Tuning a minibinder against an IPExxxVDY family protein

The starting design is a 69-residue minibinder with three helices. Its second and third helices, along with the loop before the second, rest against a helix and neighboring loops of the target, an IPExxxVDY family protein from Cytophagia.

Target: MKKSKLLIDYEFDFELLGLSASAKGYKLAWELNQVLGIQLVKQPDLVVGFKNNEEKSFSYYAYETQLNRLKMFKNRPSEGDPGKYFLIPEFPHYDFIILAAMEEQYAHQHLIQLIKPIASIQLVASIPLEGLKSKSNFIF

Starting design: SMSRDELLARIEELFAEIREIIRRNPKASPAEFEEIEAFVREKIKTASVEEIRQLVRNLEVFVAIIENQ

The predicted pose of the binder on its target:
Amino acid sequence: MKKSKLLIDYEFDFELLGLSASAKGYKLAWELNQVLGIQLVKQPDLVVGFKNNEEKSFSYYAYETQLNRLKMFKNRPSEGDPGKYFLIPEFPHYDFIILAAMEEQYAHQHLIQLIKPIASIQLVASIPLEGLKSKSNFIF
Amino acid sequence: SMSRDELLARIEELFAEIREIIRRNPKASPAEFEEIEAFVREKIKTASVEEIRQLVRNLEVFVAIIENQ
């Protein structure tokens, strides 16, 4: 395993949402920016280590102010994906993952309600952090 | 600050720029941009100047997004 950080030094002060969606990431980033009034921008890929010293990269978009953090990740690798590597392997059916640490007006239930009407989203659901082994992938 | 007409002209410039980026990028979907363009053109019909200004900002961000594909 490539991750050797002490997870006890990190506060998991965010929520995770899973999305099933038919659009490409840049289209979803546009739609989220329109609906939420934010500026998600493409970031360098997140590199995650897997068994046998394999590394896979995952594309994501991020928006951060002093009070609000939102990121959207593709759940499958950017390249070389035979369908067996996932950012959240516990939920391989989600196409995208949203990480949110937002002010109360964008709290969990409000965020889901705001993005649920986006036509390209078929499903949005909370991913509980309790018992989620892959949550360490989001500490970077 | 830009007038309504200046903002609309800016939107047309951004549409042209986005089309050129998509044409050069085999991973981009022209159909997805056609949906965005249709949305923007419909919204302009009833939008306030401030809403159009926000559309311009969002399209500028979208250019940055697709340039990094």
């Amino acid at each position: 395993m490539k991750k050797s950080k002490l997870l006890i030094d990190y506060e998991f002060d965010f929520e995770l949402l899973g999305l099933s969606a038919s659009a490409k990431g840049y289209k979803l980033a546009w739609e989220l920016n329109q609906v939420l009034g934010i500026q998600l921008v493409k970031q360098p890929d997140l590199v995650v280590g897997f068994k046998n010293n394999e590394e896979k990269s995952f594309s994501y978009y991020a928006y951060e102010t002093q009070l609000n953090r939102l990121k959207m990740f593709k759940n499958r690798p950017s390249e070389g994906d035979p369908g067996k590597y996932f950012l959240i392997p516990e939920f391989p059916h989600y196409d995208f993952i949203i990480l949110a640490a937002m002010e109360e007006q964008y709290a969990h239930q409000h965020l889901i309600q705001l993005i649920k009407p986006i036509a390209s989203i078929q499903l949005v659901a909370s991913i509980p952090l309790e018992g989620l082994k892959s949550k360490s992938n989001f500490i970077f | 600050s830009m007038s309504r007409d200046e903002l609309l002209a800016r939107i047309e410039e951004l549409f042209a720029e986005i089309r050129e980026i998509i044409r050069r990028n085999p991973k981009a979907s022209p159909a997805e941009f056609e949906e965005i363009e249709a949305f923007v053109r419909e919204k302009i019909k009833t939008a306030s100047v401030e809403e159009i200004r926000q559309l311009v900002r969002n399209l500028e961000v979208f250019v940055a997004i697709i340039e990094n594909q």

The binder's Ile36, Val40 and Leu59 gather around the target's Trp30, its Ile65 and Ile66 lie against the target's Tyr26, and its Phe62 touches both rings. Polar contacts surround this patch. All structures and binding effects described here come from computation, not from measurement. Each variant is built on the current lead, the best design so far.

The first variant changes Glu32 to Asp and Ile36 to Tyr, and is predicted to hold the target far more loosely than the start does. The binder settles into a different pose. Position 32 leaves the target's Lys24, Tyr26 and Lys27 for a salt bridge with Lys42, while position 36 moves from Lys27 and Trp30 to Tyr26. This pair alone cannot show which mutation is responsible.

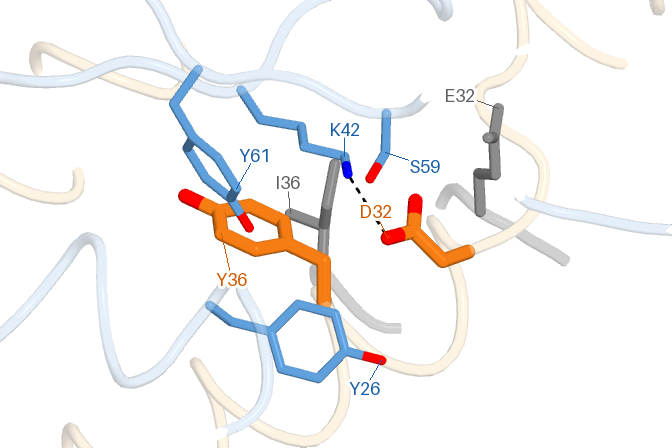
Glu32 to Asp and Ile36 to Tyr, with the old binder laid onto the new pose, old side chains in gray, new ones in orange, and target Tyr26, Lys42, Ser59 and Tyr61 in blue. Only one of the repeated predictions is pictured each time, with dashes for its possible hydrogen bonds; the description keeps to bonds found in a majority of the models.

Ile36 to Tyr on its own strongly disfavors predicted binding. The isoleucine, on the second helix, fits against the target's Lys27 and Trp30, and with tyrosine there the binder cannot be placed reliably. The ring is probably too large for this spot, which could also account for the previous result.

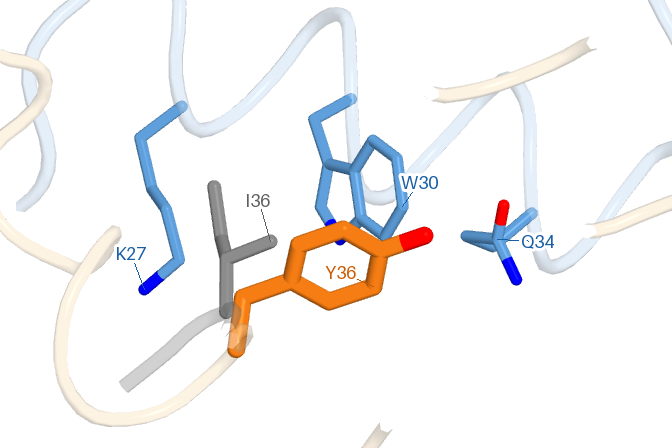
Ile36 to Tyr, laid onto the earlier pose, with target Lys27, Trp30 and Gln34.

If we introduce Ser29 to Asp and Gln54 to His, we can expect looser binding. In the loop, position 29 loses its backbone hydrogen bond to the target's Tyr26, and the binder's Glu32 loses its bond to the backbone of target Lys24. Position 54 only grazes the target before and after, so the loop is the likelier cause, though neither mutation is tested alone.

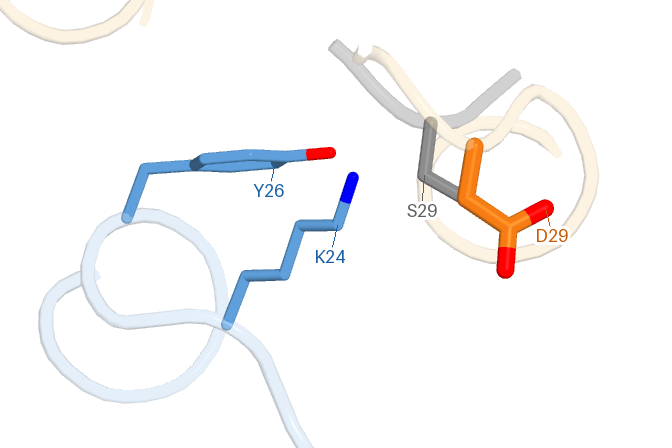
Ser29 to Asp beside target Lys24 and Tyr26.

Phe39 to Pro is also predicted to bind more loosely than the current lead. The phenylalanine only brushes the target's Trp30 and Gln34, and proline makes no lasting contact. Proline lacks the backbone NH that a helix uses for hydrogen bonding, so it may distort the second helix.

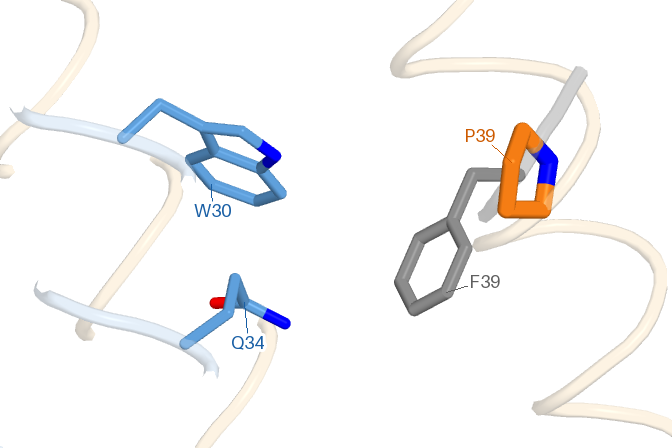
Phe39 to Pro near target Trp30 and Gln34.

Ile66 to Trp yields a far looser binder in the prediction. Ile66 meets the target's Tyr26 from near the end of the third helix, and the variant has no dependable pose. There may be too little room here for a bulky indole.

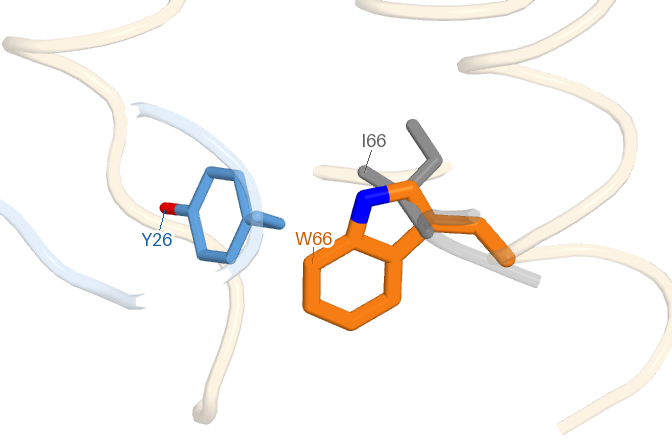
Ile66 to Trp, laid onto the earlier pose, with target Tyr26.

Once Gln69 to Glu is introduced, the design becomes a tighter predicted binder. This terminal residue still leans on the target's Tyr26 and hydrogen bonds to Tyr61, and it adds a salt bridge with Lys42. Glutamate has nearly the shape of glutamine, so the gain plausibly comes from its charge. This variant becomes the current lead.

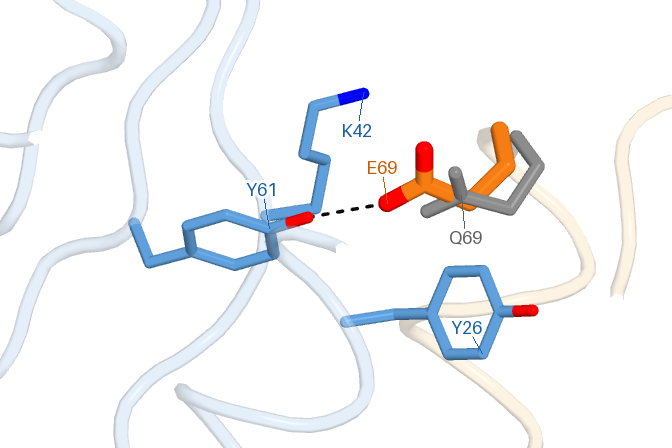
Gln69 to Glu with target Tyr26, Lys42 and Tyr61.

After Glu32 to Asp alone, the binder is predicted to hold on more tightly than the current lead does. The shorter side chain gives up the target's Lys24, keeps its contact with Lys27 and its hydrogen bond to Tyr26, and now also nestles against that tyrosine. A shorter reach seems to suit this site, which points to Tyr36 as the problem in the first variant. Asp32 is carried forward with Glu69.

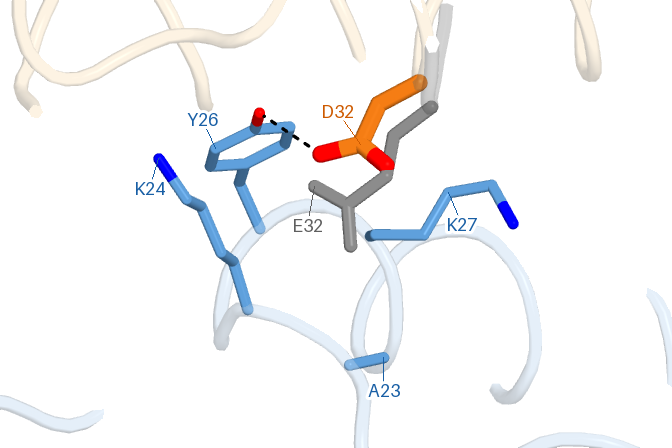
Glu32 to Asp with target Lys24, Tyr26 and Lys27.

Ala28 to Phe with Glu69 to Gln has a roughly neutral influence on computed binding. Position 28, in the loop, touches the target's Tyr26 either way. Gln69 keeps the hydrogen bond to target Tyr61 but rests on Lys42 instead of Tyr26. Since glutamate was favored earlier, the larger residue at 28 may be offsetting its loss. Neither mutation is kept.

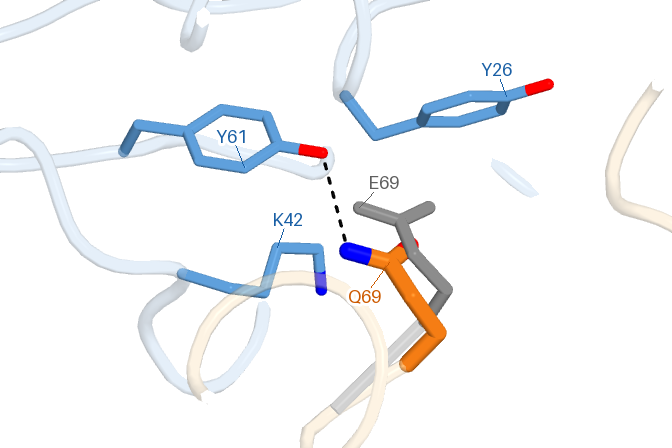
Glu69 to Gln with target Tyr26, Lys42 and Tyr61.

If we introduce Leu59 to Glu and Ile65 to Arg, the prediction is much looser binding. In the lead, Leu59 lies against the target's Trp30, and Ile65 against its Tyr26 and Tyr61. The variant finds no convincing way to dock, probably because charged groups are costly to bury against these rings. The two effects cannot be separated.

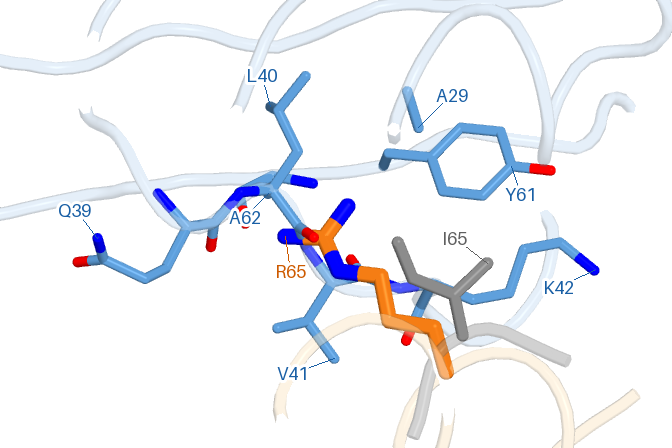
Ile65 to Arg, laid onto the earlier pose, with target residues including Ala29, Lys42 and Tyr61.

Glu69 to Trp is expected to bind more loosely than the current lead. Tryptophan still touches the target's Tyr26 but drops the hydrogen bond to Tyr61, and the binder's Asn68 stops packing against target Lys42. Both glutamine and glutamate make that hydrogen bond, suggesting that a polar tip is worth more here than extra surface.

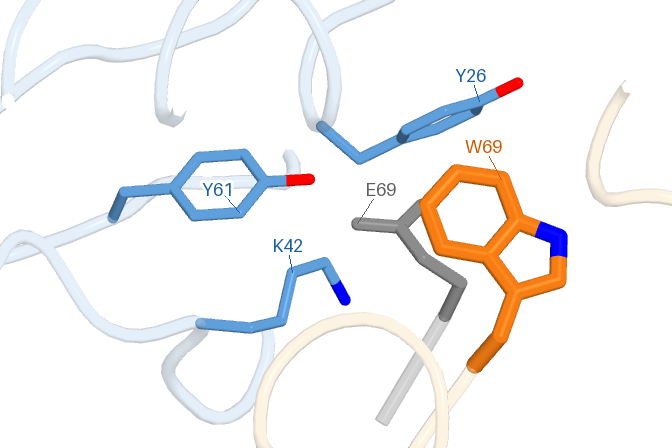
Glu69 to Trp with target Tyr26, Lys42 and Tyr61.

Asp32 to Ile yields a much looser modelled binder. Isoleucine touches the target's Lys24, Tyr26 and Lys27, but its side chain cannot hydrogen bond to Tyr26 as both acids do in the usual pose. The binder's Ile36 also loses contact with target Lys27. The missing bond, and the loss of negative charge beside these lysines, are likely causes.

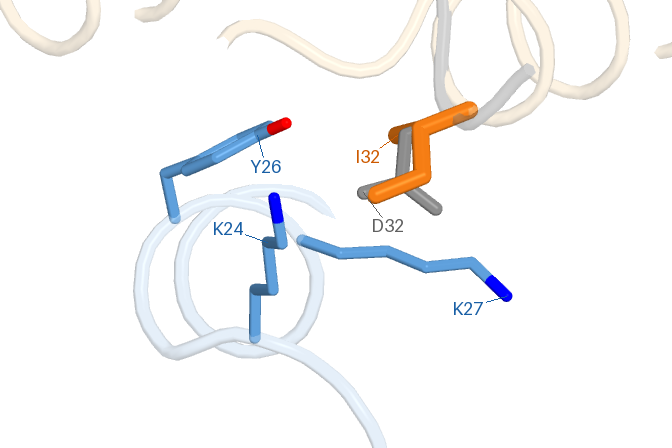
Asp32 to Ile with target Lys24, Tyr26 and Lys27.

Once Phe62 to Trp is introduced, predicted binding is neither clearly tighter nor weaker. The new ring still spans the target's Tyr26 and Trp30, and adds a hydrogen bond to the Tyr26 backbone. That bond may only repay the cost of removing a polar group from water. Phe62 stays.

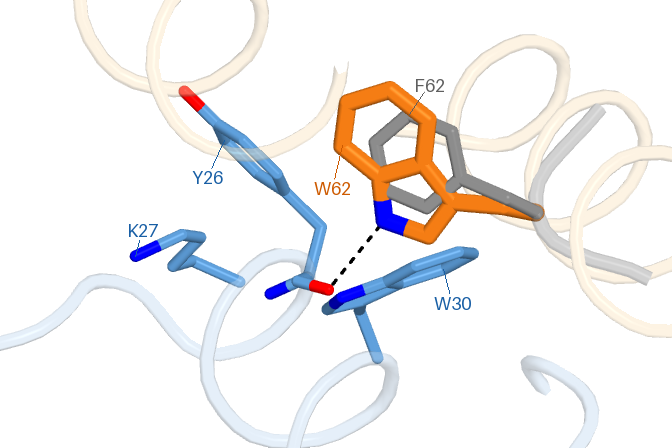
Phe62 to Trp with target Tyr26, Lys27 and Trp30.

After Leu55 to Ala and Val61 to Arg, the binder is predicted to hold on far more loosely than the current lead does. On the third helix, position 55 loses a glancing contact with the target's Gln34, while arginine meets the target's Gln39 as valine did. These contacts do not explain so large a drop.

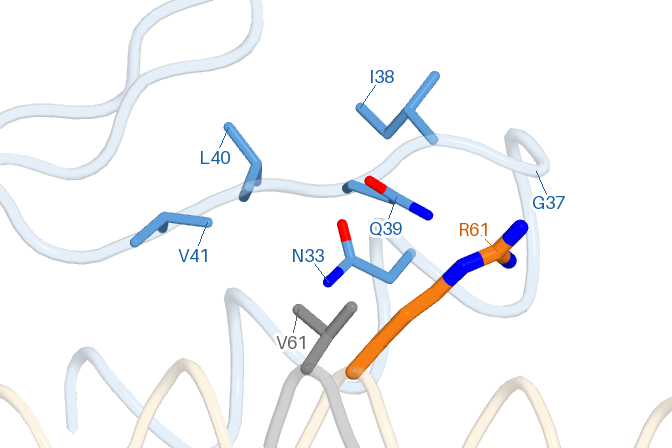
Val61 to Arg with target residues including Asn33, Gln39 and Val41.

Ile65 to Trp strongly disfavors modelled binding. Tryptophan keeps the target's Tyr26 and Tyr61 and reaches Ala29 and Trp30 too. However, the binder's Asn58 loses its hydrogen bond and packing with target Gln34, and its Asn68 no longer packs against target Lys42. The large ring may wedge the third helix away from those partners.

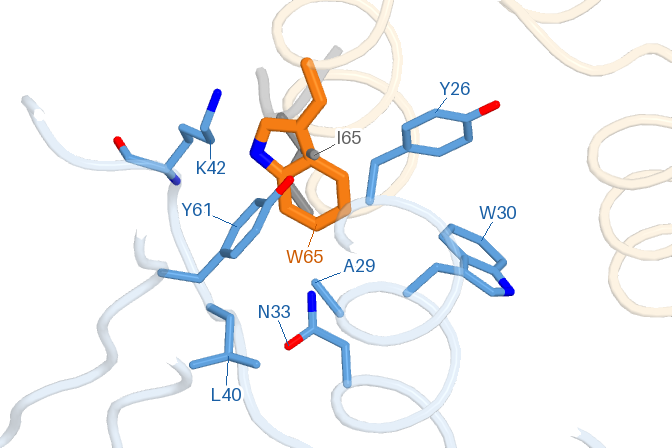
Ile65 to Trp with target residues including Tyr26, Ala29, Trp30 and Tyr61.

If we introduce Leu55 to Ser, computed binding holds about steady, and the lead is unchanged. Only a faint contact with the target's Gln34 disappears. Tolerance of a small residue here suggests that Arg61 drove the earlier loss when paired with Ala55, although serine is an imperfect stand-in for alanine.

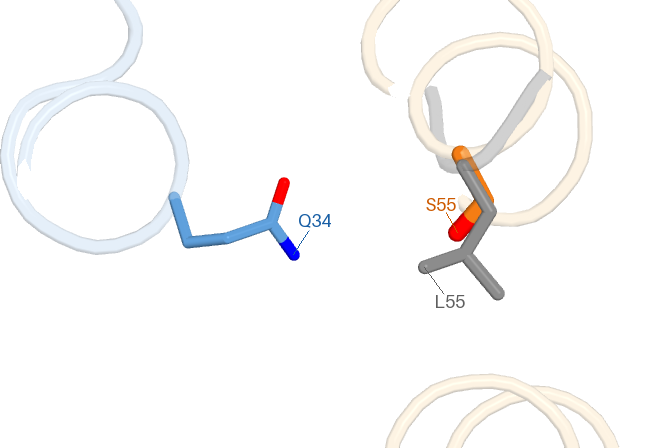
Leu55 to Ser near target Gln34.

Ser29 to Trp is predicted to be far looser than the current lead. The backbone hydrogen bond to the target's Tyr26 gives way to simple packing. The binder's Lys27 also loses its backbone bond to target Lys24, and its Ile66 and Asn68 lose their packing with target Tyr26 and Lys42. As the Asp29 variant hinted, this loop may need a small, neutral residue to sit close.

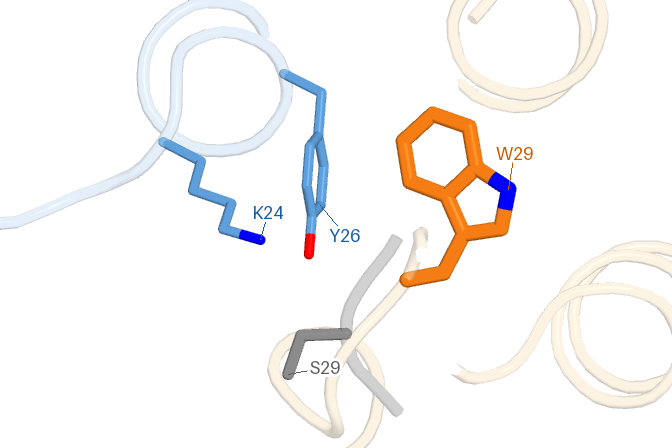
Ser29 to Trp beside target Lys24 and Tyr26.

Ile22 to Val with Lys43 to Ala yields a binder predicted to be about equivalent to the current lead. These positions, on the first and second helices, have no persistent contact with the target before or after, which fits the outcome. Neither mutation is carried forward.

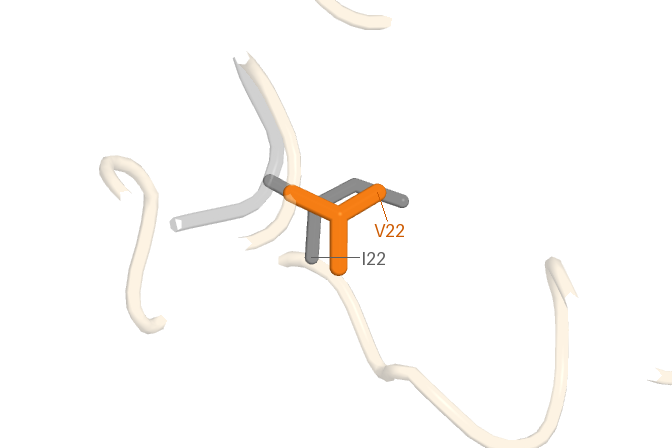
Ile22 to Val, with no target residue close enough to draw.

Once Ala28 to Ile and Ala64 to Glu are introduced, the design becomes a tighter predicted binder. Ile28 offers the target's Tyr26 a larger hydrophobic side chain, and Glu64 reaches from the third helix to target Val41, where alanine had no stable contact. The binder's Phe39 also settles against target Trp30, and Glu69 regains a salt bridge to target Lys42 that had lapsed in the lead. Either mutation, or both, could be responsible, and both are kept.

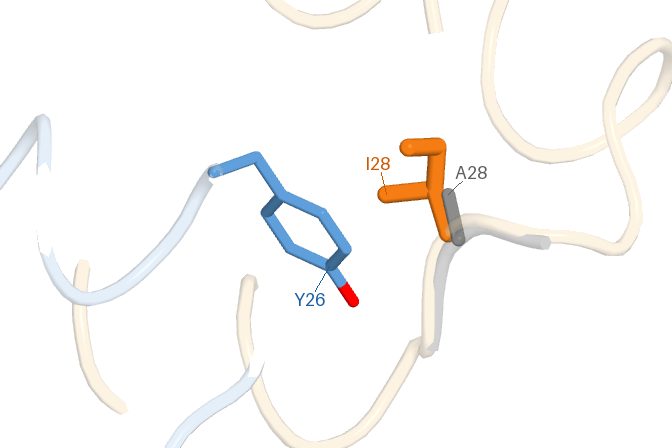
Ala28 to Ile beside target Tyr26.

The best design overall therefore carries Ile28, Asp32, Glu64 and Glu69. It is predicted to bind far better than the start, with a confidently modelled interface.

Final design: SMSRDELLARIEELFAEIREIIRRNPKISPADFEEIEAFVREKIKTASVEEIRQLVRNLEVFVEIIENE

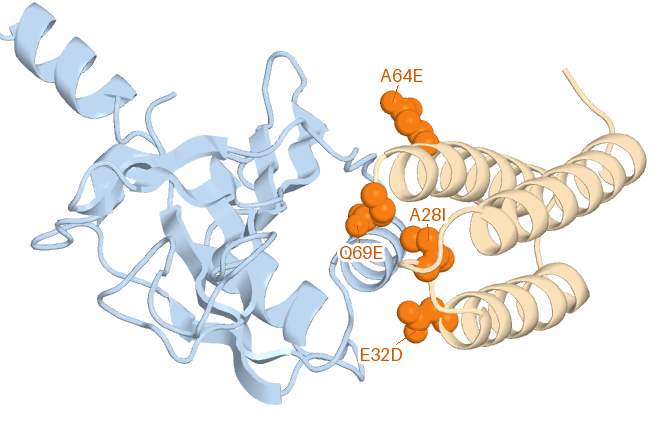
The final complex, with the target in pale blue, the binder in pale orange, and side chains that differ from the start as orange spheres.

The predictions favor a binder that covers the target's Tyr26 and Trp30 with closely fitting hydrophobic side chains. That means isoleucine at binder positions 36, 65 and 66, supported by Val40 and Leu59, and either phenylalanine or tryptophan at 62. Around this patch, they favor serine at 29, a short acid at 32 that hydrogen bonds to target Tyr26, and glutamate at 69 beside target Tyr61 and Lys42. Ile28 and Glu64 are favored as a pair, while positions 22, 43 and 55 appear tolerant.

They disfavor large aromatics at binder positions 29, 36, 65, 66 and 69, a hydrophobic residue at 32, proline at 39, and probably charges at 59, 61 or 65, though those were tried only in pairs. Added bulk is expected to help only where it leaves the surrounding hydrogen bonds and packing intact.